Side-chain changes in a minibinder for ribosomal protein bL21

The surface covered by the binder was a patch of strands and an adjoining loop on bacterial large ribosomal subunit protein bL21, where nonpolar side chains lay among charged ones. The binder was a helical protein of 82 residues. All structures and outcomes described here were computed predictions, and none was measured at the bench.

Target sequence: MYAIVEAGGKQHKVEVGQRVLVERIWPEAEAGTQVTFDRVLLVRTDQAVRLGNPTVAGATVKATVLRPLRGEKVIVFKKKRRKQYRRTKGHRQNLFEVRIDAIEA

Starting binder sequence: HESDDEEEIEELYEEFVEEVEELLDNAPDLSPEEKKEIIQRLIEIFRRFKKIFSKLGSPEVKKLLKTMAKVIDYFEEEYEDQ

Predicted complex (target, then binder):
């Protein structure tokens, strides 16, 4: 069973037991905190794939925060931390590494 | 007519799901060229779905189109530059 979830404007394919790097979308979470992805775009069950409308109704993905991380957002060809950015100044992303505990669909 | 469009939407939905299953289940066995071909078929299915949907105007189907687009974005990013 897999799911595709949306977190922080990015999509992630997840399955139980997988470790995934995601933006910190849970402001009070820390290592050991149980968190939920509630924006499930797609679920692959034994029977079928279900697409969300816009999310899959009744589907959630449960995970545990393993550790905080800081990601690097430097473009490979340039060393500056901000290039052609139109929203805010570029900075390292604050990430969590999470372990997927359950996909409930 | 309207019933023909509804049948085509159902077929396109099933085609989209089948191509997504191929990428999700079989990616390790696919060449980079095969992955790109499947993504292009997803994009074409999306365009056909969008064209029919614009005639019908259903808000629920519009939300489905947004999800399809995000799923395509996931695969395009995942297999970028292969």
């Amino acid at each position: 069973m897999y799911a595709i979830v949306e977190a922080g404007g990015k999509q992630h394919k997840v399955e139980v037991g997988q470790r995934v790097l995601v933006e910190r979308i849970w402001p009070e979470a820390e290592a050991g905190t149980q968190v939920t992805f509630d924006r499930v775009l797609l679920v692959r069950t034994d029977q079928a794939v279900r697409l969300g409308n816009p999310t899959v109704a009744g589907a959630t993905v449960k995970a545990t925060v393993l550790r905080p991380l800081r990601g690097e957002k430097v473009i490979v060809f340039k060393k500056k931390r901000r290039k052609q950015y139109r929203r805010t100044k570029g900075h390292r992303q604050n990430l969590f590494e999470v372990r997927i505990d359950a996909i409930e669909a | 007519h309207e019933s023909d469009d509804e049948e085509e939407i159902e077929e396109l939905y099933e085609e989209f799901v089948e191509e997504v299953e191929e990428l999700l289940d079989n990616a390790p066995d696919l060449s980079p060229e095969e992955k790109k071909e499947i993504i292009q078929r997803l994009i074409e299915i999306f365009r056909r779905f969008k064209k029919i949907f614009s005639k019908l105007g259903s808000p629920e189907v519009k939300k489905l189109l947004k999800t399809m687009a995000k799923v395509i974005d996931y695969f395009e990013e995942e297999y970028e530059d292969q």

The binder met the target through its first and third helices. From the first, Tyr13 and Phe16 lay against target Leu51, Val17 against Val49 and Leu24 against Lys13, while Glu21 and Asp25 formed salt bridges with Arg44. From the third, Lys63 and Thr67 met the target loop from Gly52 to Pro54, Leu64 and Met68 touched Leu51, Lys70 paired with Glu6, and Tyr74 covered Ile4 and Gln11 to Lys13. Changes are numbered by binder position. Each candidate was made from, and compared with, the current lead, initially the starting design.

Changing aspartate 73 to arginine left the predicted affinity essentially unchanged. Either side chain in this third-helix position only grazed target Gln11, which probably explains why reversing the charge mattered so little. The starting design remained the current lead.

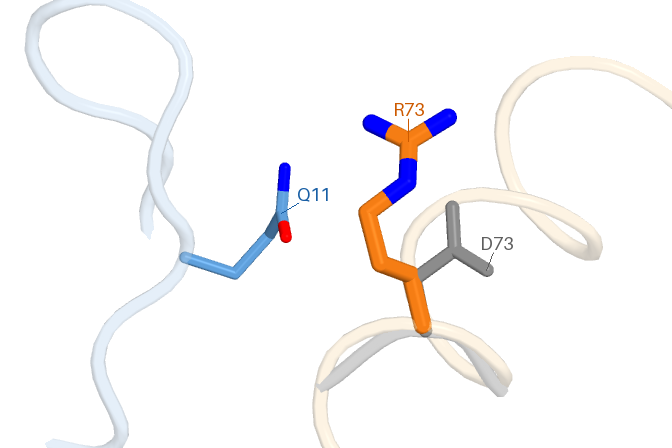
Aspartate 73 to arginine beside target Gln11, with the old side chain in gray, the new one in orange and target residues in blue. Here and below, any dashes link polar atoms that lie close in one sampled model; some don't hold up in repeat predictions, and the text doesn't count them.

Leucine 64 to alanine, combined with lysine 70 to phenylalanine, was strongly disfavored by the calculation, and no reliable binding arrangement emerged. Binder Leu64 had rested on target Leu51, and Lys70 had lain along Gln11 and Leu41 while pairing with Glu6. Alanine offers less nonpolar surface and phenylalanine cannot form a salt bridge, so either change could have been responsible.

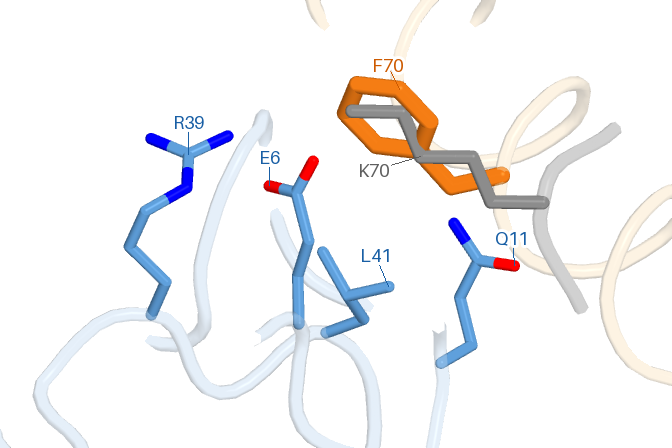
Lysine 70 to phenylalanine, with target Glu6, Gln11, Arg39 and Leu41.

Leucine 24 to valine together with lysine 63 to glycine increased the predicted affinity. Binder Val24 gave up a backbone hydrogen bond to target Lys13 but contacted both Lys13 and Tyr2. Gly63 only brushed the target loop, where lysine had leaned on Asn53 and Pro54. Elsewhere, binder Val20 reached target Leu42, Thr67 settled against Pro54, and Glu60 gained a backbone hydrogen bond with Asn53. Smaller side chains may have let the helices sit closer, although the two contributions could not be separated. This candidate became the current lead.

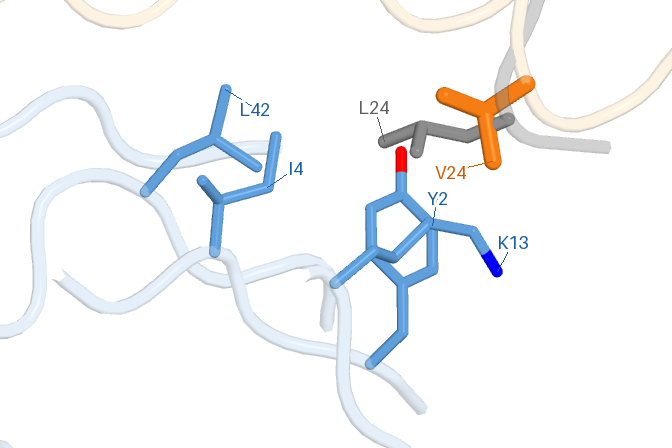
Leucine 24 to valine, with target Tyr2, Ile4, Lys13 and Leu42.

Aspartate 25 to glutamate, made alone, was predicted to stabilize the complex. In the current lead, binder Asp25 held a salt bridge to target Arg44 but no longer had its original hydrogen bond to Tyr2. Glutamate kept the bridge while both hydrogen bonding to Tyr2 and lying against it. Its additional methylene group apparently gave the acid enough reach to serve both partners, and the change was carried forward.

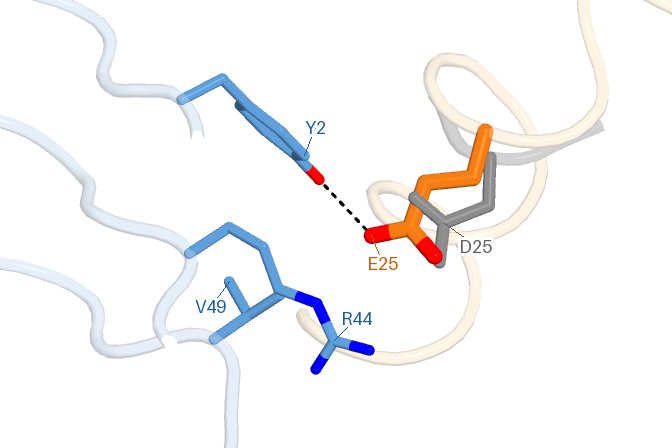
Aspartate 25 to glutamate, with target Tyr2, Arg44 and Val49.

A candidate carrying glutamate 25 to methionine and lysine 70 to tyrosine ranked far lower. Binder Met25 touched target Arg44, Ala48 and Val49, and Tyr70 spread over Glu6, Gly9 to Gln11 and Leu41, but neither neutral residue could keep its predecessor's salt bridge. The binder shifted, and its Val17 and Val20 left target Val49 and Leu42. The new packing seemingly did not compensate for the lost charge pairs.

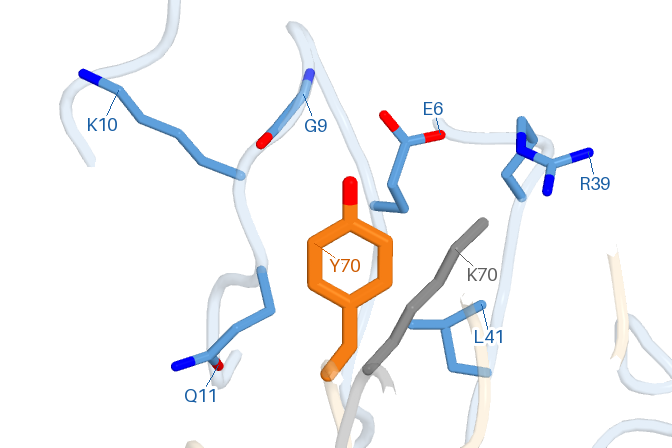
Lysine 70 to tyrosine, with target Glu6, Gly9, Lys10, Gln11, Arg39 and Leu41.

With phenylalanine 16 to proline and tyrosine 74 to histidine, the predicted affinity fell sharply and the binder could not be placed with confidence. Its Phe16 had covered target Leu51, and its Tyr74 had spanned Ile4, Gln11, His12 and Lys13. Proline tends to disrupt a helix, and histidine is smaller and more polar than tyrosine, so both ends of the interface may have suffered.

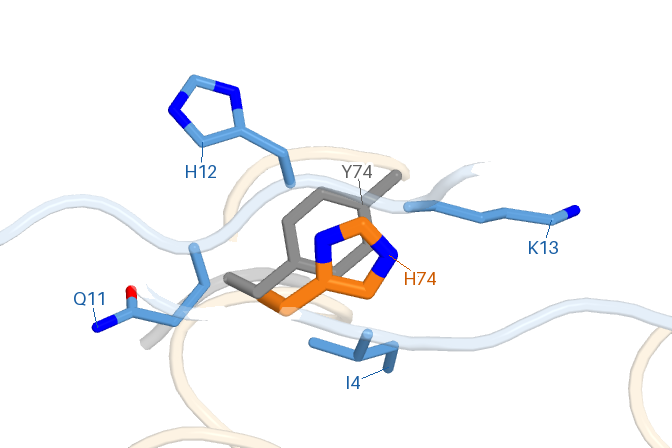
Tyrosine 74 to histidine, with target Ile4, Gln11, His12 and Lys13.

The calculation also strongly disfavored valine 24 to phenylalanine paired with glutamate 25 to aspartate. Binder Phe24 added target Ile4 and Leu42 to the contacts made by valine, but binder Val20 lost Leu42 and Phe75 lost Ile4, as though the ring had displaced its neighbors. Asp25 retained only the salt bridge to target Arg44, undoing the earlier gain at Tyr2.

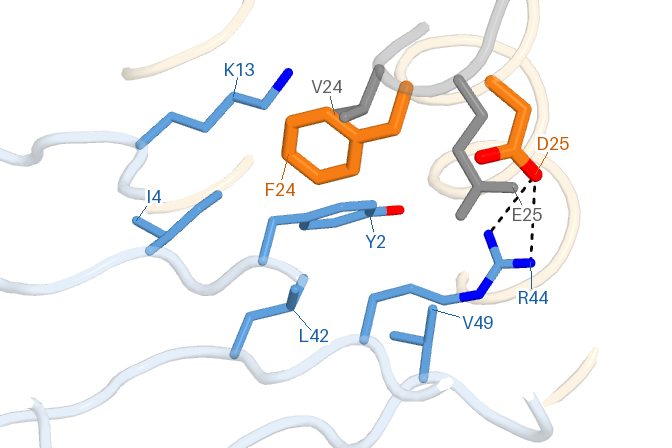
Valine 24 to phenylalanine and glutamate 25 to aspartate, with target Tyr2, Ile4, Lys13, Leu42, Arg44 and Val49.

Aspartate 73 to serine with glutamate 80 to aspartate decreased the predicted affinity. Binder Asp73 had only skimmed target Gln11, and Glu80, in the binder's terminal loop, had been at the fringe of target Phe77 and Lys79. Neither replacement kept a consistent contact, but such marginal losses did not clearly explain the result.

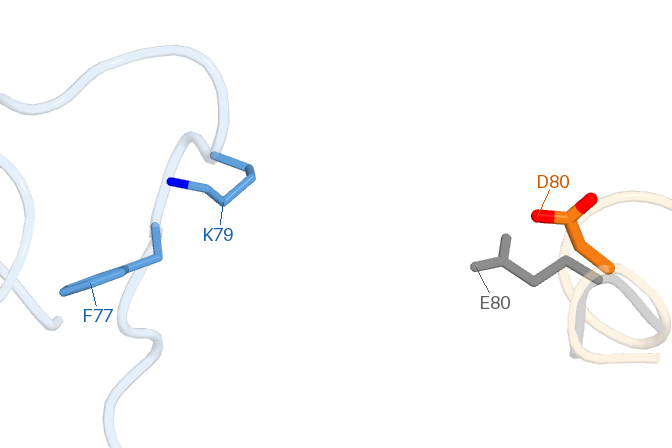
Glutamate 80 to aspartate, with target Phe77 and Lys79.

Glutamate 25 to valine and leucine 64 to aspartate were together predicted to destabilize the complex greatly. Binder Val25 touched target Lys13 in place of Tyr2 and Arg44, while Asp64 lost the leucine's hold on Leu51 and Asn53. The binder moved, and its Glu14 replaced Glu21 as a partner of target Arg44. Removing an acid from beside arginine and placing one beside leucine plausibly mismatched both sites.

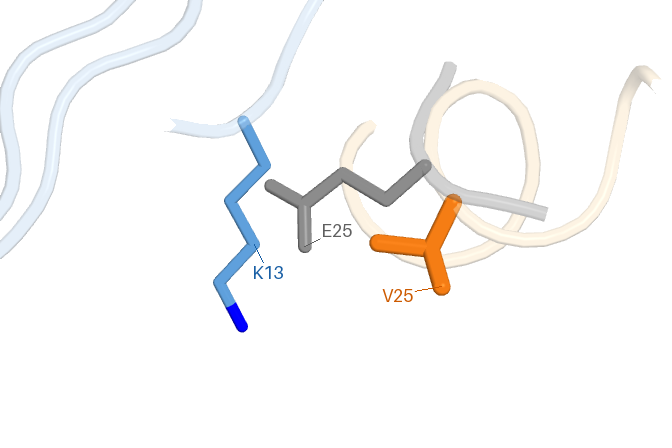
Glutamate 25 to valine near target Lys13, with the earlier binder superimposed on the new arrangement.

Lysine 62 to glutamate plus valine 71 to threonine ranked much lower. Binder position 62 had no persistent target contact in either form, and position 71 merely traded slight contact with target Ile4 and Leu51 for slight contact with Leu42. However, binder Val20 lost target Leu42 and Glu25 lost Tyr2, although Val17 gained Leu51. A hydroxyl in nonpolar surroundings may have disturbed the packing, but the direct contacts did not account for so large an effect.

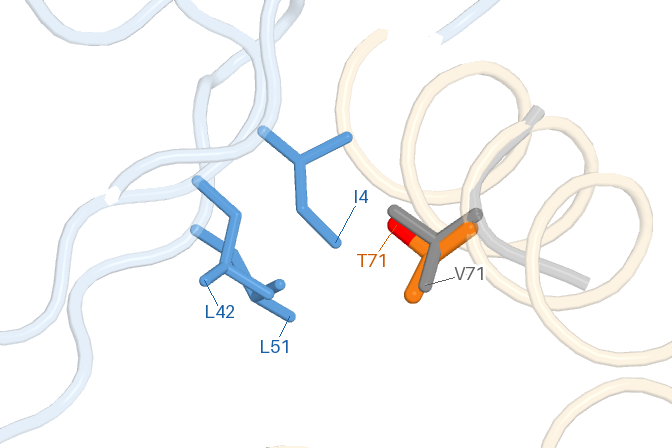
Valine 71 to threonine, with target Ile4, Leu42 and Leu51.

Glutamate 21 to phenylalanine alongside glycine 63 to glutamate greatly decreased the predicted affinity and left no dependable model of the complex. Binder Glu21 had paired with target Arg44 and touched Val49, while Gly63 had made a backbone hydrogen bond with Asn53. Added bulk at either site could have obstructed the fit.

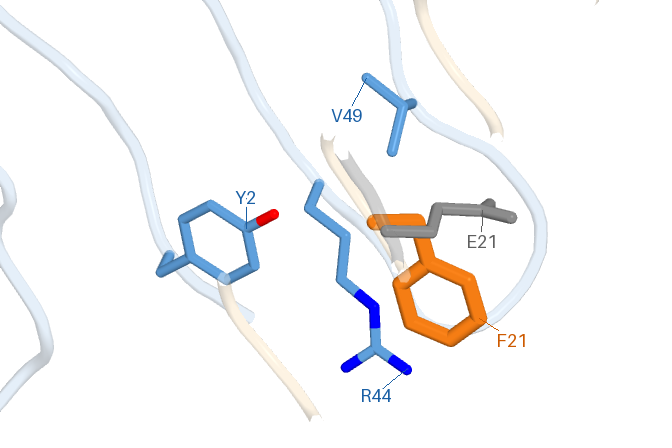
Glutamate 21 to phenylalanine, with target Tyr2, Arg44 and Val49.

Leucine 64 to phenylalanine with threonine 67 to arginine was heavily disfavored, and the binder docked differently. Its Phe64 made no lasting contact where leucine had met target Leu51 and Asn53. Arg67 hydrogen bonded to the backbone of target Leu51 but lost the threonine's contacts with Leu41 and Pro54 and its hydrogen bonds to the loop. The larger pair probably could not be accommodated in the original arrangement.

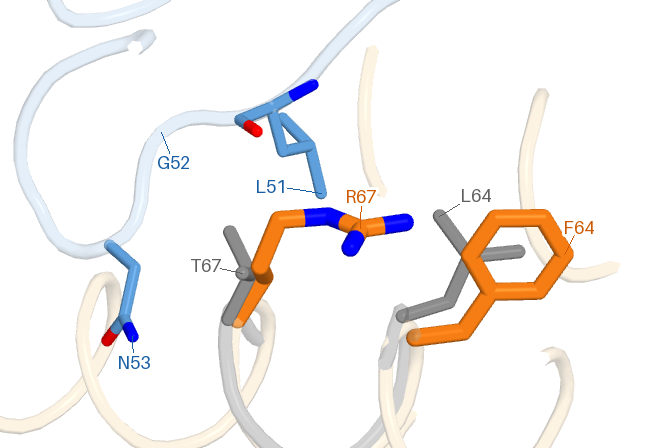
Threonine 67 to arginine and leucine 64 to phenylalanine near target Leu51, Gly52 and Asn53, with the earlier binder superimposed on the new arrangement.

Aspartate 73 to histidine and tyrosine 74 to histidine produced a large drop in predicted affinity. Binder position 73 still only grazed target Gln11. His74 kept Gln11 but lost Ile4, His12 and Lys13, and binder Glu25 lost its hydrogen bond to target Tyr2. Since position 73 had tolerated arginine, the reduced coverage at 74 was the likelier cause, though it was not tested alone.

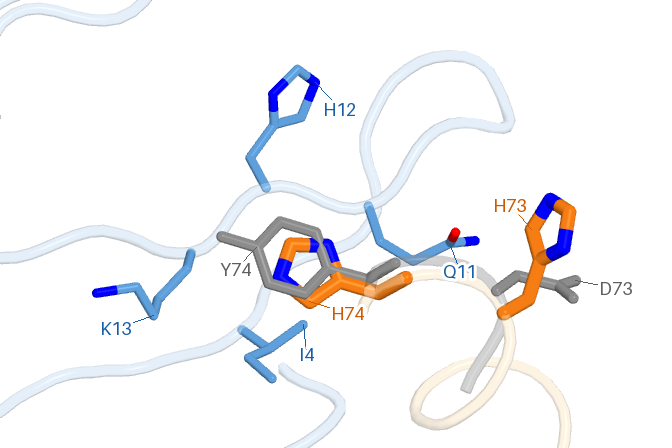
Tyrosine 74 to histidine and aspartate 73 to histidine, with target Ile4, Gln11, His12 and Lys13.

Valine 61 to tyrosine with threonine 67 to alanine was favored by the calculation. Binder position 61 made no regular target contact before or after. Ala67 stayed against target Leu51, Gly52 and Pro54, giving up Leu41 and the threonine's hydrogen bonds, while binder Val71 gained target Leu42. Alanine's small size and preference for helices may have outweighed those losses, but an indirect contribution from Tyr61 could not be excluded. Both changes entered the current lead.

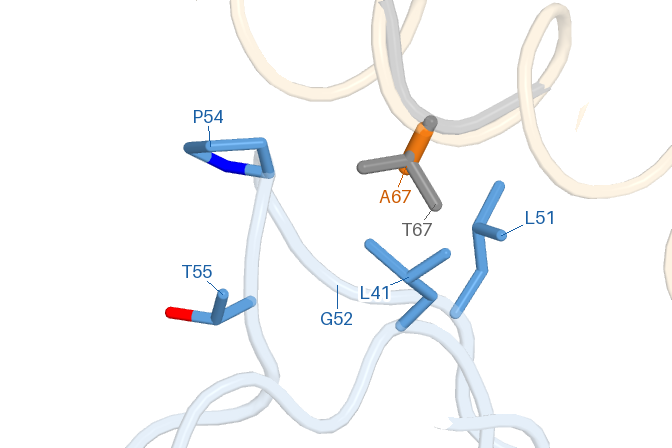
Threonine 67 to alanine, with target Leu41, Leu51, Gly52, Pro54 and Thr55.

The combination of valine 24 to leucine and glutamate 60 to aspartate ranked lower. Binder Asp60 preserved the backbone hydrogen bond with target Asn53, and Leu24 added contact with Ile4 and a backbone hydrogen bond to Lys13. Yet binder Val20 and Val71 both lost target Leu42, and Phe75 lost Ile4. As with phenylalanine, a larger residue at 24 appeared to gain contacts at its neighbors' expense.

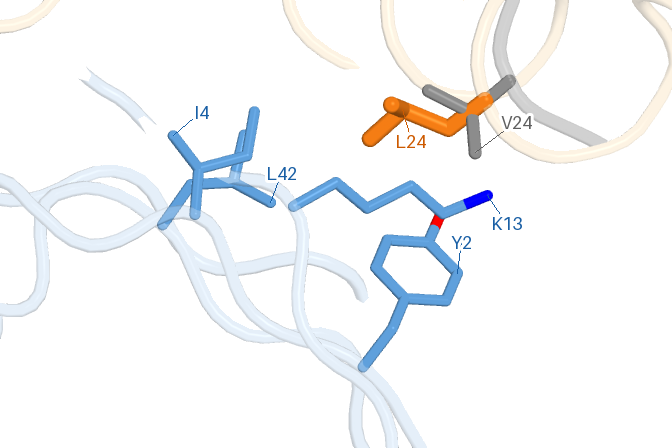
Valine 24 to leucine near target Tyr2, Ile4, Lys13 and Leu42, with the earlier binder superimposed on the new arrangement.

Glutamate 21 to valine made no appreciable difference to the predicted affinity. Binder Val21 still touched target Val49, although the salt bridge to Arg44 disappeared and binder Val71 lost target Leu42. That bridge therefore seemed dispensable, perhaps because binder Glu25 still paired with the same arginine. The current lead was retained.

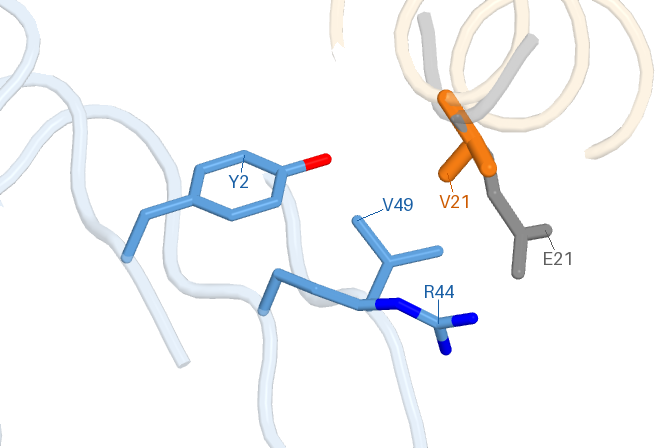
Glutamate 21 to valine, with target Tyr2, Arg44 and Val49.

Glycine 63 to isoleucine with lysine 66 to phenylalanine was predicted to destabilize the complex severely, and no trustworthy placement was found. Binder Gly63 had been hydrogen bonded through the backbone to target Asn53, whereas Lys66 had scarcely reached Pro54. A branched side chain and a ring may have crowded the loop, although the flexible lysine originally at 63 had been accommodated.

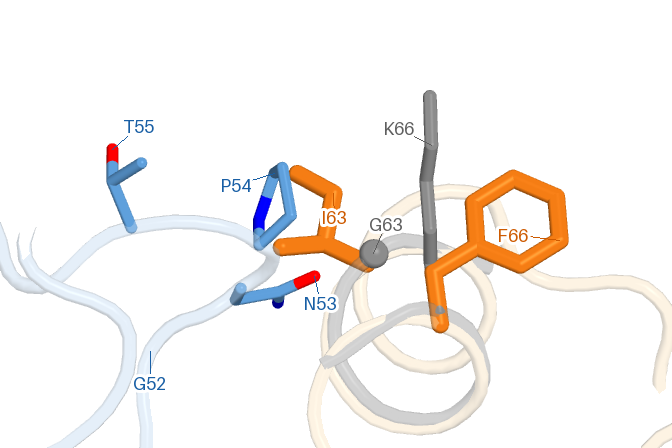
Glycine 63 to isoleucine and lysine 66 to phenylalanine near target Gly52, Asn53, Pro54 and Thr55, with the variant superimposed on the earlier design's arrangement.

For valine 17 to tryptophan with glutamate 25 to lysine, the predicted affinity decreased steeply and the binder's position became uncertain. Its Val17 had rested on target Val49, where tryptophan may have been too large. Lys25 replaced the acidic partner of target Tyr2 and Arg44 with a positive charge that would be expected to repel the arginine.

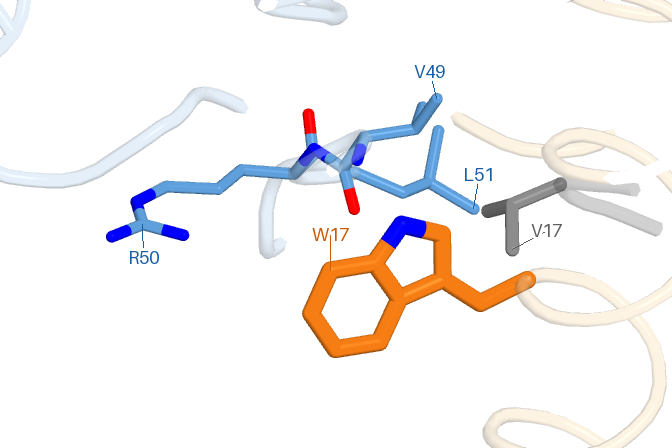
Valine 17 to tryptophan, with target Val49, Arg50 and Leu51.

Isoleucine 52 to valine ranked about level with the current lead and was not kept. This residue lay in the binder's second helix and had no sustained target contact in either form, consistent with the loss of a methyl group having little effect.

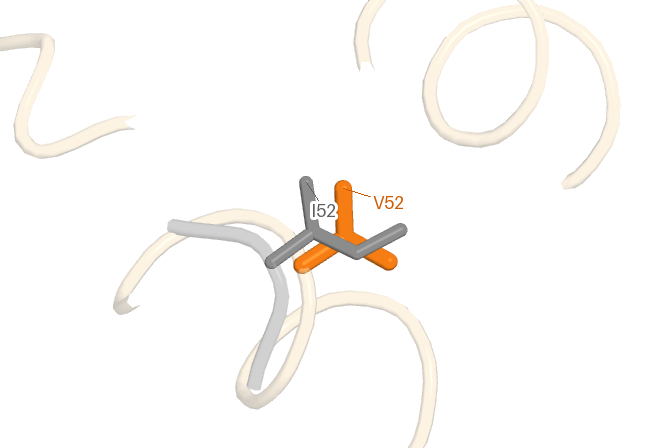
Isoleucine 52 to valine, with no target residue near enough to be drawn.

The best design overall carried leucine 24 to valine, aspartate 25 to glutamate, valine 61 to tyrosine, lysine 63 to glycine and threonine 67 to alanine. It ranked far higher than the starting design, and its interface was predicted with confidence.

Final binder sequence: HESDDEEEIEELYEEFVEEVEELVENAPDLSPEEKKEIIQRLIEIFRRFKKIFSKLGSPEYKGLLKAMAKVIDYFEEEYEDQ

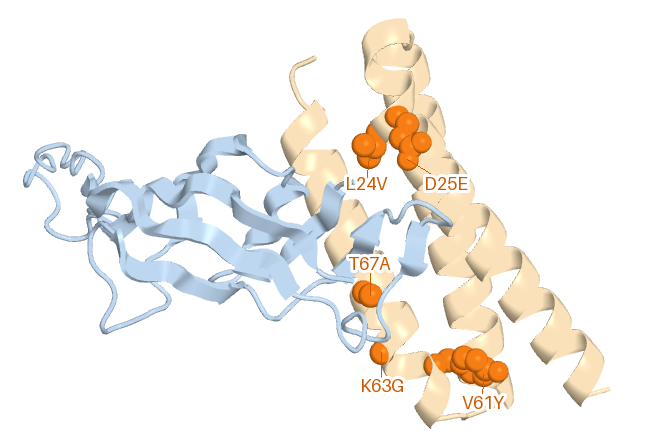
The whole final complex, with the target in pale blue, the binder in pale orange and side chains that differ from the start as orange spheres.

Taken together, the predictions favored a nonpolar center, with binder Tyr13, Phe16, Leu64 and Met68 around target Leu51, Val17 on Val49, and Val20 and Val71 on Leu42. At the edges they favored glutamate at binder position 25, long enough to engage target Arg44 and Tyr2, lysine at 70 opposite Glu6, and the broad ring of Tyr74 across Ile4 and Gln11 to Lys13. Compact residues appeared to suit the remaining sites, with valine at binder position 24 beside target Tyr2 and Lys13, and glycine at 63 and alanine at 67 against the Gly52 to Pro54 loop. Binder positions 21, 52 and 73 each tolerated a single change.

The calculation disfavored candidates that added bulk at binder positions 17, 24, 63 or 67, replaced Leu64 or Tyr74, removed the charge at 25 or 70, or introduced proline at 16 or threonine at 71. These changes all came in pairs, so the warnings are inferences, and only the preference for glutamate over aspartate at 25 was a gain shown in isolation. In these predictions, a close fit of the whole interface with matched charges at its edges counted for more than extra contacts from any one large side chain.